# Editing a nanobody against Pseudomonas general secretion pathway protein M

The binder, a 126-residue nanobody, covers a surface of general secretion pathway protein M formed by a β-strand, a neighbouring helix and the N-terminal loop.

Target: MRYLQEHAPQVRALQGKPQISIDSAALQGLITGSAAGQSLSIERLDNQSDGGLQVSLQPTDFARLLRWLISLVEQGVRVEEARLKRAEKGLVSTRLLLRNS

Starting nanobody: EVQLVESGGGLVQAGDSLRLSCTASGRTSSIVATAWFRQAPGKEREFVSVISSLLRSTDYADSVRGRFSISADSAKNTVYLQMNSLKPEDTAVYYCAVDEEVVLRLAGLRLDTLHWGQGTQVTVSS

The predicted pose of the binder on its target:
């Protein structure tokens, strides 16, 4: 069963096509470097057999997470899926499936 | 371990307003979205509205947009559906449902693991 959705403008931006491309070999380095620059802690990185990158983050502020994801889309990363749960102290727990575009 | 109780249904006339309540109890701290669905006799259950405090967003089915409003009172673990300008076509059992995870995909927001209440009847006579 699919549901109609409403997105905040920032969430909708994650579903847009990136304007530029990034090579799949550069994807992991971009993710790790940009996360550090935004004070996000990566809990796990797994390369998928089809070239995607699965990323789990330690709990973080939702607004910070959104800013980071938007910056990744601007740099040629496609956010194929983001799974969000509530974590302690109002933070969010996040699991991502990212791809080059 | 999450229990949902809908209330506020009843029999009203076309043009009337009605407010439904969905109160959650049990393990409520992990709820990230609450949605309303409805099922008319002989029809499939259909989406009505959703609110997510995590995404700070709401959405509505086109058939109710502009007439229905969803809101939440987190102190009471309660989500409300204000239904204005009711029509006979709004006659249905209204269900609330909650989810502990929201999924953003290219096709939009999904709620894959809904837990359902038992429903409340709304009947709108002409």
């Amino acid at each position: 069963m699919r549901y109609l959705q409403e997105h905040a403008p920032q969430v909708r931006a994650l579903q847009g096509k990136p304007q530029i491309s990034i090579d799949s070999a550069a994807l992991q380095g971009l993710i790790t470097g940009s996360a550090a620059g935004q004070s996000l802690s990566i809990e796990r990185l797994d390369n998928q057999s089809d070239g995607g990158l699965q990323v789990s983050l330690q709990p973080t502020d939702f607004a910070r997470l959104l800013r980071w994801l938007i910056s990744l889309v601007e740099q040629g990363v496609r956010v194929e899926e983001a799974r969000l749960k509530r974590a302690e102290k109002g933070l969010v727990s996040t699991r991502l499936l990212l791809r080059n575009s | 371990e999450v229990q949902l109780v809908e209330s506020g249904g009843g029999l009203v006339q076309a043009g009337d307003s009605l407010r439904l309540s969905c109160t959650a109890s049990g393990r409520t701290s992990s709820i990230v979205a609450t949605a309303w669905f409805r099922q008319a006799p002989g029809k499939e259950r259909e989406f009505v509205s959703v609110i997510s405090s995590l995404l700070r967003s709401t959405d509505y089915a086109d058939s109710v947009r502009g007439r229905f409003s969803i809101s939440a009172d987190s102190a009471k673990n309660t989500v409300y559906l204000q239904m204005n300008s009711l029509k006979p076509e709004d006659t249905a059992v209204y269900y609330c449902a909650v989810d502990e995870e929201v999924v953003l995909r290219l096709a939009g927001l999904r709620l894959d693991t809904l837990h359902w209440g038992q429903g409340t009847q709304v009947t709108v006579s002409s």

Numbering is sequential along each chain, not by an antibody scheme. All structures and binding effects here are computed, not measured. Each mutant is built on and compared with the working design, the best so far.

## V102G, L106A and L111F

In CDR3, V102 lies against target L84 and shares a backbone hydrogen bond with it. L106 grazes target Q15 and R78–E80, and L111 grazes target Y3. The mutant ranks far lower and has no reliable modelled pose. Flexible glycine may loosen the strand pairing, though no edit is isolated.

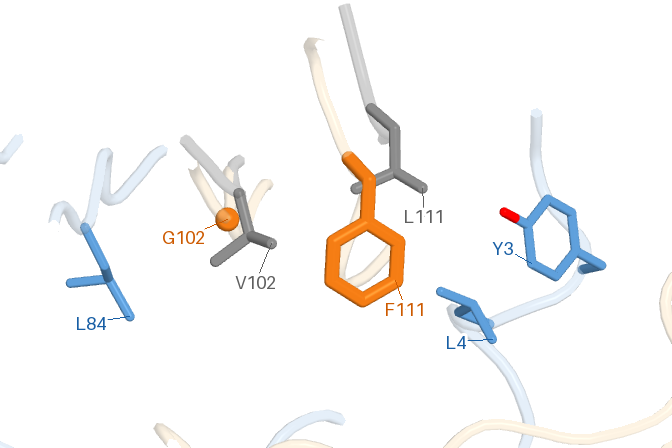
V102G and L111F near target Y3, L4 and L84, with old side chains gray, new ones orange and target residues blue. Throughout, dashed lines are the polar contacts of just the one model drawn; some don't hold up in repeat predictions, and the text doesn't count them.

## L104M, L109Y and R110K

L104 rests on target V11 and bonds to the A82 backbone. L109 brushes target Y3, H7 and Q15, while R110 has no lasting contact. These edits are predicted to destabilize the complex. M104 keeps the backbone bond but shifts its side chain to target L14 and A82, possibly a poorer fit. Neither Y109 nor K110 engages the target.

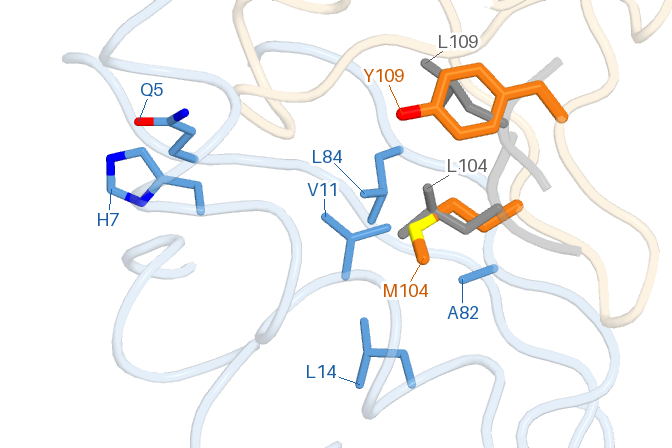
L104M and L109Y with target H7, V11, L14 and A82.

## L54Q and L55W

In CDR2, L54 sits against target L84 and V92, and L55 against target F62. The mutant ranks much worse, and its placement is uncertain. This hydrophobic patch may reject a polar amide, a bulky indole, or both.

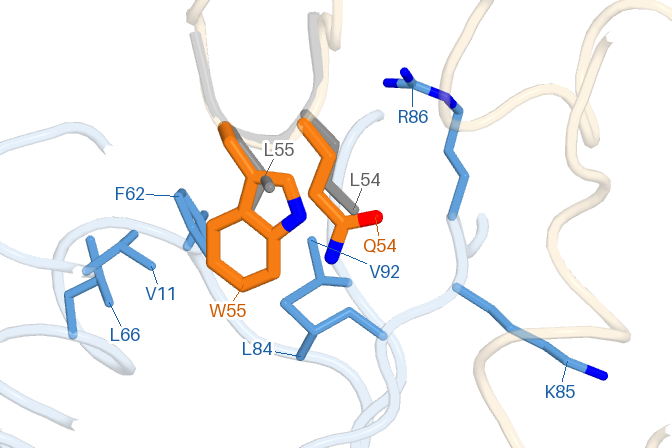
L54Q and L55W laid onto the earlier design's pose, near target F62, L84 and V92.

## R105S, A107L and L111D

R105 forms a salt bridge with target E81 and a backbone hydrogen bond to Q15. A107 and L111 graze target R2 and Y3, respectively. A large destabilization is predicted. The pose shifts, S105 bonds through its backbone to target Q5, and L107 and D111 find no steady partner. Binder L54 and V102 both lose side-chain contact with target L84, suggesting a disturbance well beyond the salt bridge.

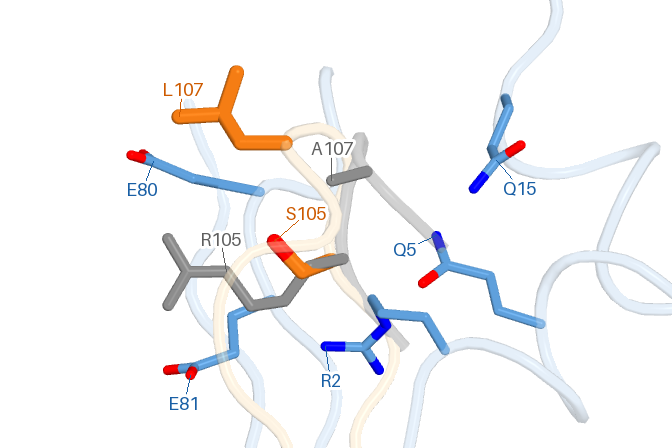
R105S and A107L with target R2, Q5, Q15 and E81.

## T58Y and A107I

T58 lightly touches target E6, as A107 does target R2. The pair ranks far lower, with no dependable pose. Added bulk at these margins may obstruct docking, but there are no contacts to confirm it.

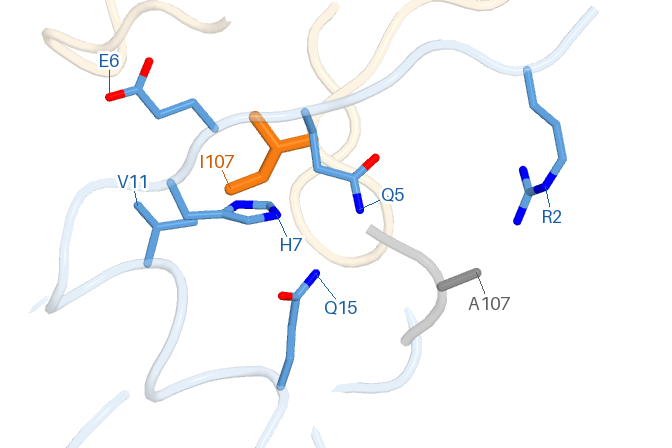
A107I laid onto the earlier design's pose, near target R2, Q5 and Q15.

## A107I and D112W

A107 again starts at the edge of target R2, and D112 skims target R83. This combination is predicted to destabilize the complex strongly. I107 gains contact with R2 and W112 stays marginal, while binder V102 loses its packing with target L84. Every enlargement at 107 has accompanied a large drop, suggesting limited room, although removing the acid near R83 may also matter.

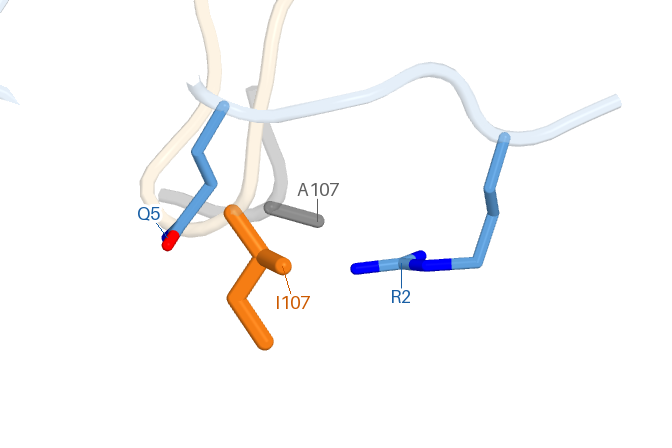
A107I beside target R2 and Q5.

## L106F and L109F

Both leucines are peripheral, L106 near target Q15 and R78–E80, and L109 near target Y3, H7 and Q15. The ranking is essentially unchanged. F106 settles against target R78 and F109 against L4, but binder L55 and V102 lose packing with target F62 and L84. Gains and losses may cancel, and the edits are not kept.

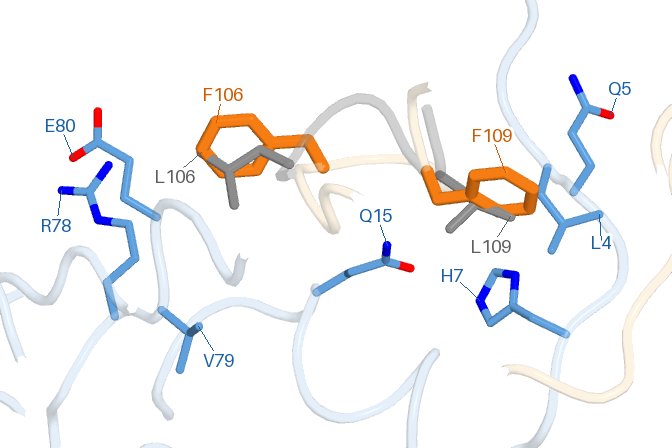
L106F and L109F with target L4, H7, Q15 and R78.

## L55Y and L111I

L55 contacts target F62, and L111 only brushes target Y3. The mutant ranks far worse and cannot be placed reliably. As with tryptophan, a large ring may not fit beside F62, though L111I could contribute.

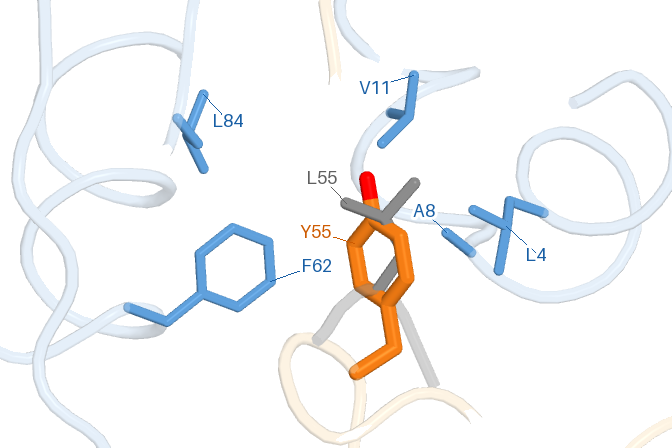
L55Y near target V11, F62 and L84.

## S53D, L54H and E100Y

S53 hydrogen-bonds to target R86, L54 covers target L84 and V92, and E100 skims target L84 and K85. The complex is predicted to be much less stable. In a shifted pose, D53 has no steady partner and Y100 remains marginal. H54 leaves the hydrophobic patch to contact target G90 and hydrogen-bond with R86, probably a poor exchange for nonpolar burial.

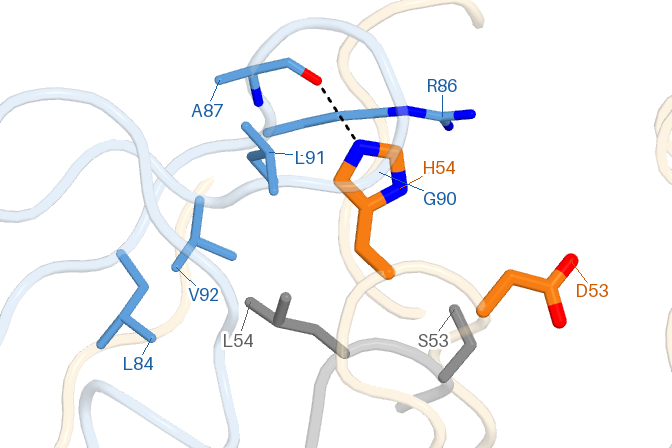
S53D and L54H with target L84, R86, G90 and V92.

## L54I and R110V

L54 lies on target L84 and V92, whereas R110 has no stable contact. The mutant ranks higher and becomes the working design. I54 keeps both partners and adds target K85, and V110 meets target R2 and Y3. Isoleucine may fill the patch better, and valine removes a positive charge that could have kept the loop away from R2. Either could explain the gain.

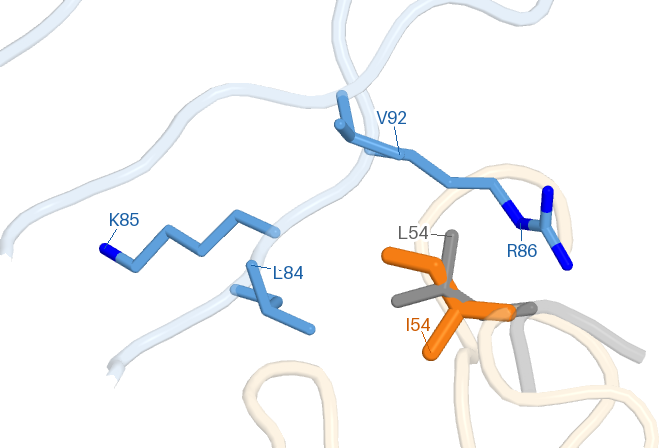
L54I against target L84, K85, R86 and V92.

## I54V, L106V and L111I

In the working design, I54 spans target L84, K85 and V92, L106 contacts target R78, and L111 contacts target L4. The ranking falls sharply. V54 retains only L84, V106 trades R78 for a backbone bond to target Q15, and I111 pairs with target Y3. Valine may be too short at 54, although all three positions change partners.

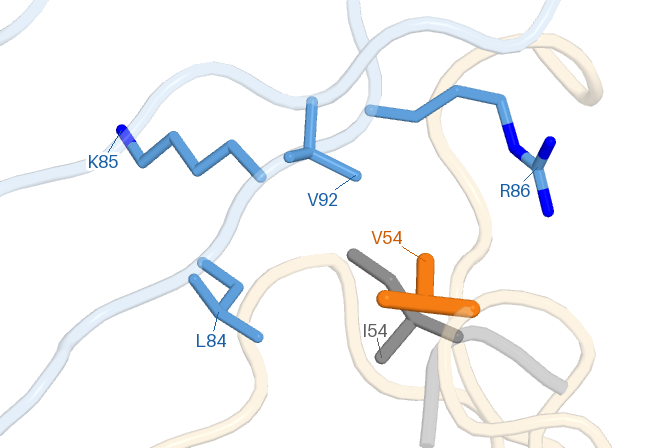
I54V beside target L84, K85, R86 and V92.

## S29R and R105N

S29 in CDR1 grazes target R86. R105 bonds to target Q15 and forms a salt bridge with E81, but also lies near the like-charged target R83. Predicted stability stays about level, and the working design stands. N105 loses the salt bridge, while binder R29, L109 and L111 gain backbone bonds to target R86, Q5 and Y3, respectively. These bonds, with relief of the repulsion, may compensate.

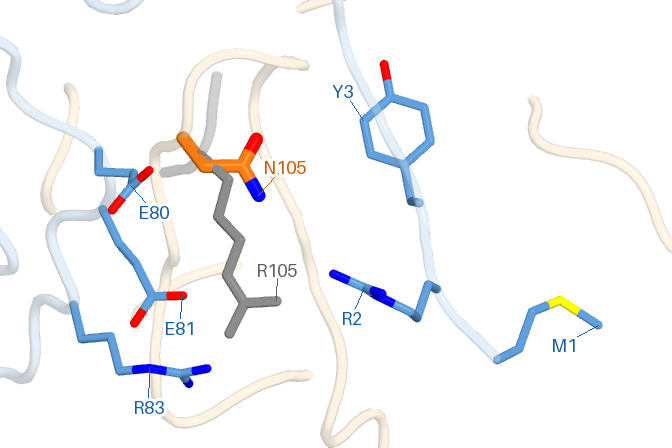
R105N with target E80, E81 and R83.

## I31L, L55S and L106G

I31 brushes target R86, L55 rests on target F62, and L106 on target R78. The mutant ranks lower. L31 and G106 make backbone bonds to target R86 and Q15, but S55 hardly reaches F62. Binder I54 now contacts F62, perhaps only partly replacing the lost leucine surface.

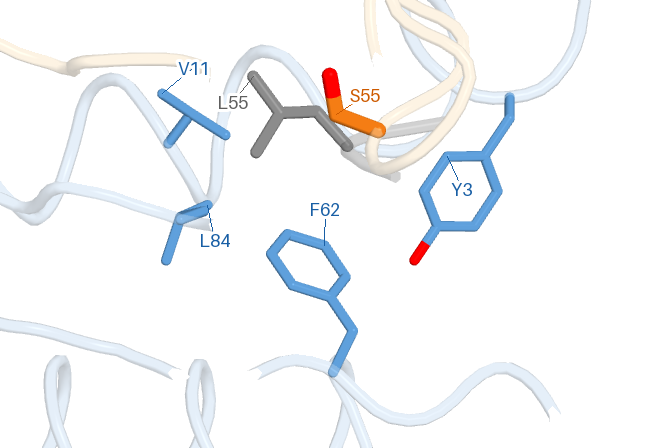
L55S near target V11, F62 and L84.

## S53Y, A107G and G108M

S53 hydrogen-bonds to target R86, A107 grazes target L4, and G108 grazes target L4 and Q15. The edits are predicted to stabilize the complex and are carried forward. Y53 gives up the hydrogen bond and M108 makes only light contacts, but G107 bonds through its backbone to target Q15. Binder L106 gains a backbone bond with target E80, and I54 reaches target F62. Glycine may let CDR3 extend its strand pairing, though its effect is not isolated.

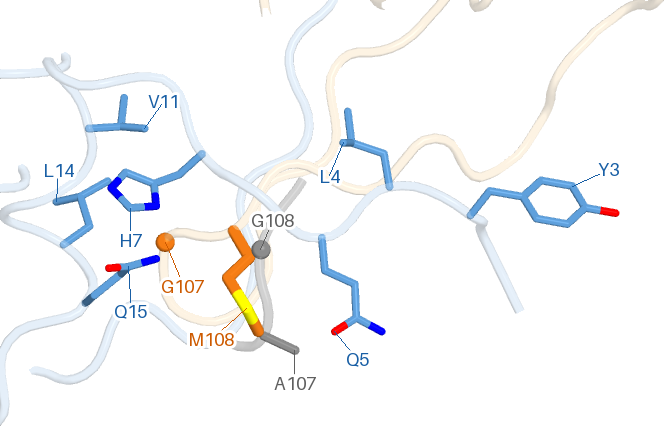
A107G and G108M with target L4, Q5 and Q15.

## I31F and V102P

I31 makes a backbone hydrogen bond to target R86, and V102 pairs with target L84. The mutant ranks far worse, and no trustworthy pose emerges. Proline lacks the backbone NH used in strand pairing, a plausible cause, although F31 may share responsibility.

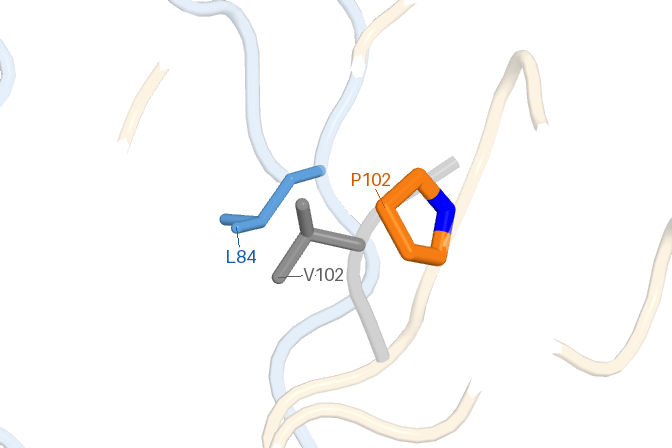
V102P beside target L84.

## D59H, L111F and T113Q

D59 lies against the like-charged target E6, L111 skims target R2 and Y3, and T113 has no lasting contact. The mutant ranks about the same and is not kept. H59 removes the repulsion but loosens the contact, F111 meets Y3, and Q113 stays unengaged. Phenylalanine thus appears tolerable at 111 in this background.

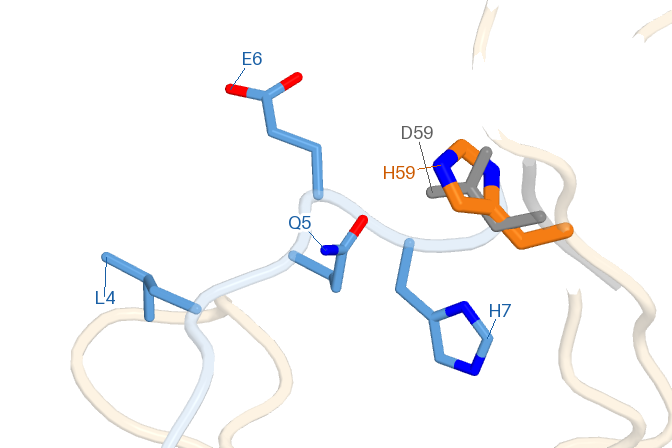
D59H with target Q5, E6 and H7.

## The final design

The best design carries S53Y, L54I, A107G, G108M and R110V. It ranks higher than the start, and its interface is confidently predicted.

Final nanobody: EVQLVESGGGLVQAGDSLRLSCTASGRTSSIVATAWFRQAPGKEREFVSVISYILRSTDYADSVRGRFSISADSAKNTVYLQMNSLKPEDTAVYYCAVDEEVVLRLGMLVLDTLHWGQGTQVTVSS

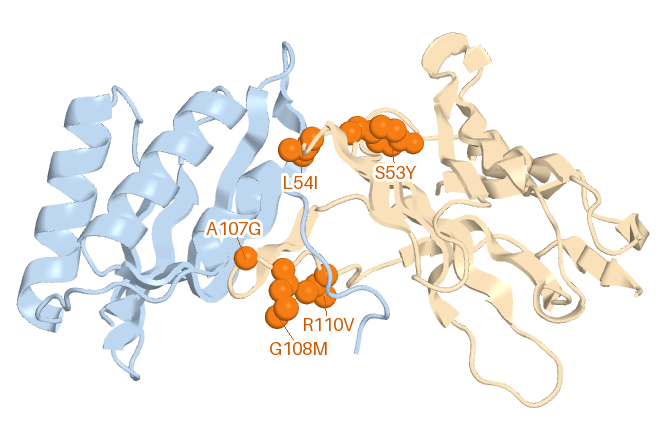
The final complex, with the target pale blue, the binder pale orange and side chains that differ from the start as orange spheres.

## What the target wants from a binder

The predictions favor a CDR3 that runs along the target strand, with binder V102, L104 and L106 pairing with the backbone of target L84, A82 and E80. Leucine at 104 also covers target V11. In CDR2, they favor medium aliphatic side chains, I54 and L55, over target F62, L84 and V92. The best design also has glycine at 107 near target Q15 and valine at 110 against target R2.

Binder E101 and D112 complement target R83, D112 also pairs with target R2, and framework F37, R45, F47 and W116 surround target Y3. The R105 salt bridge and S53 hydrogen bond appear replaceable.

The predictions disfavor glycine or proline at 102, polar or shorter residues at 54, large aromatics or serine at 55, and bulk at 107. Because every mutant combines edits, each preference remains an inference.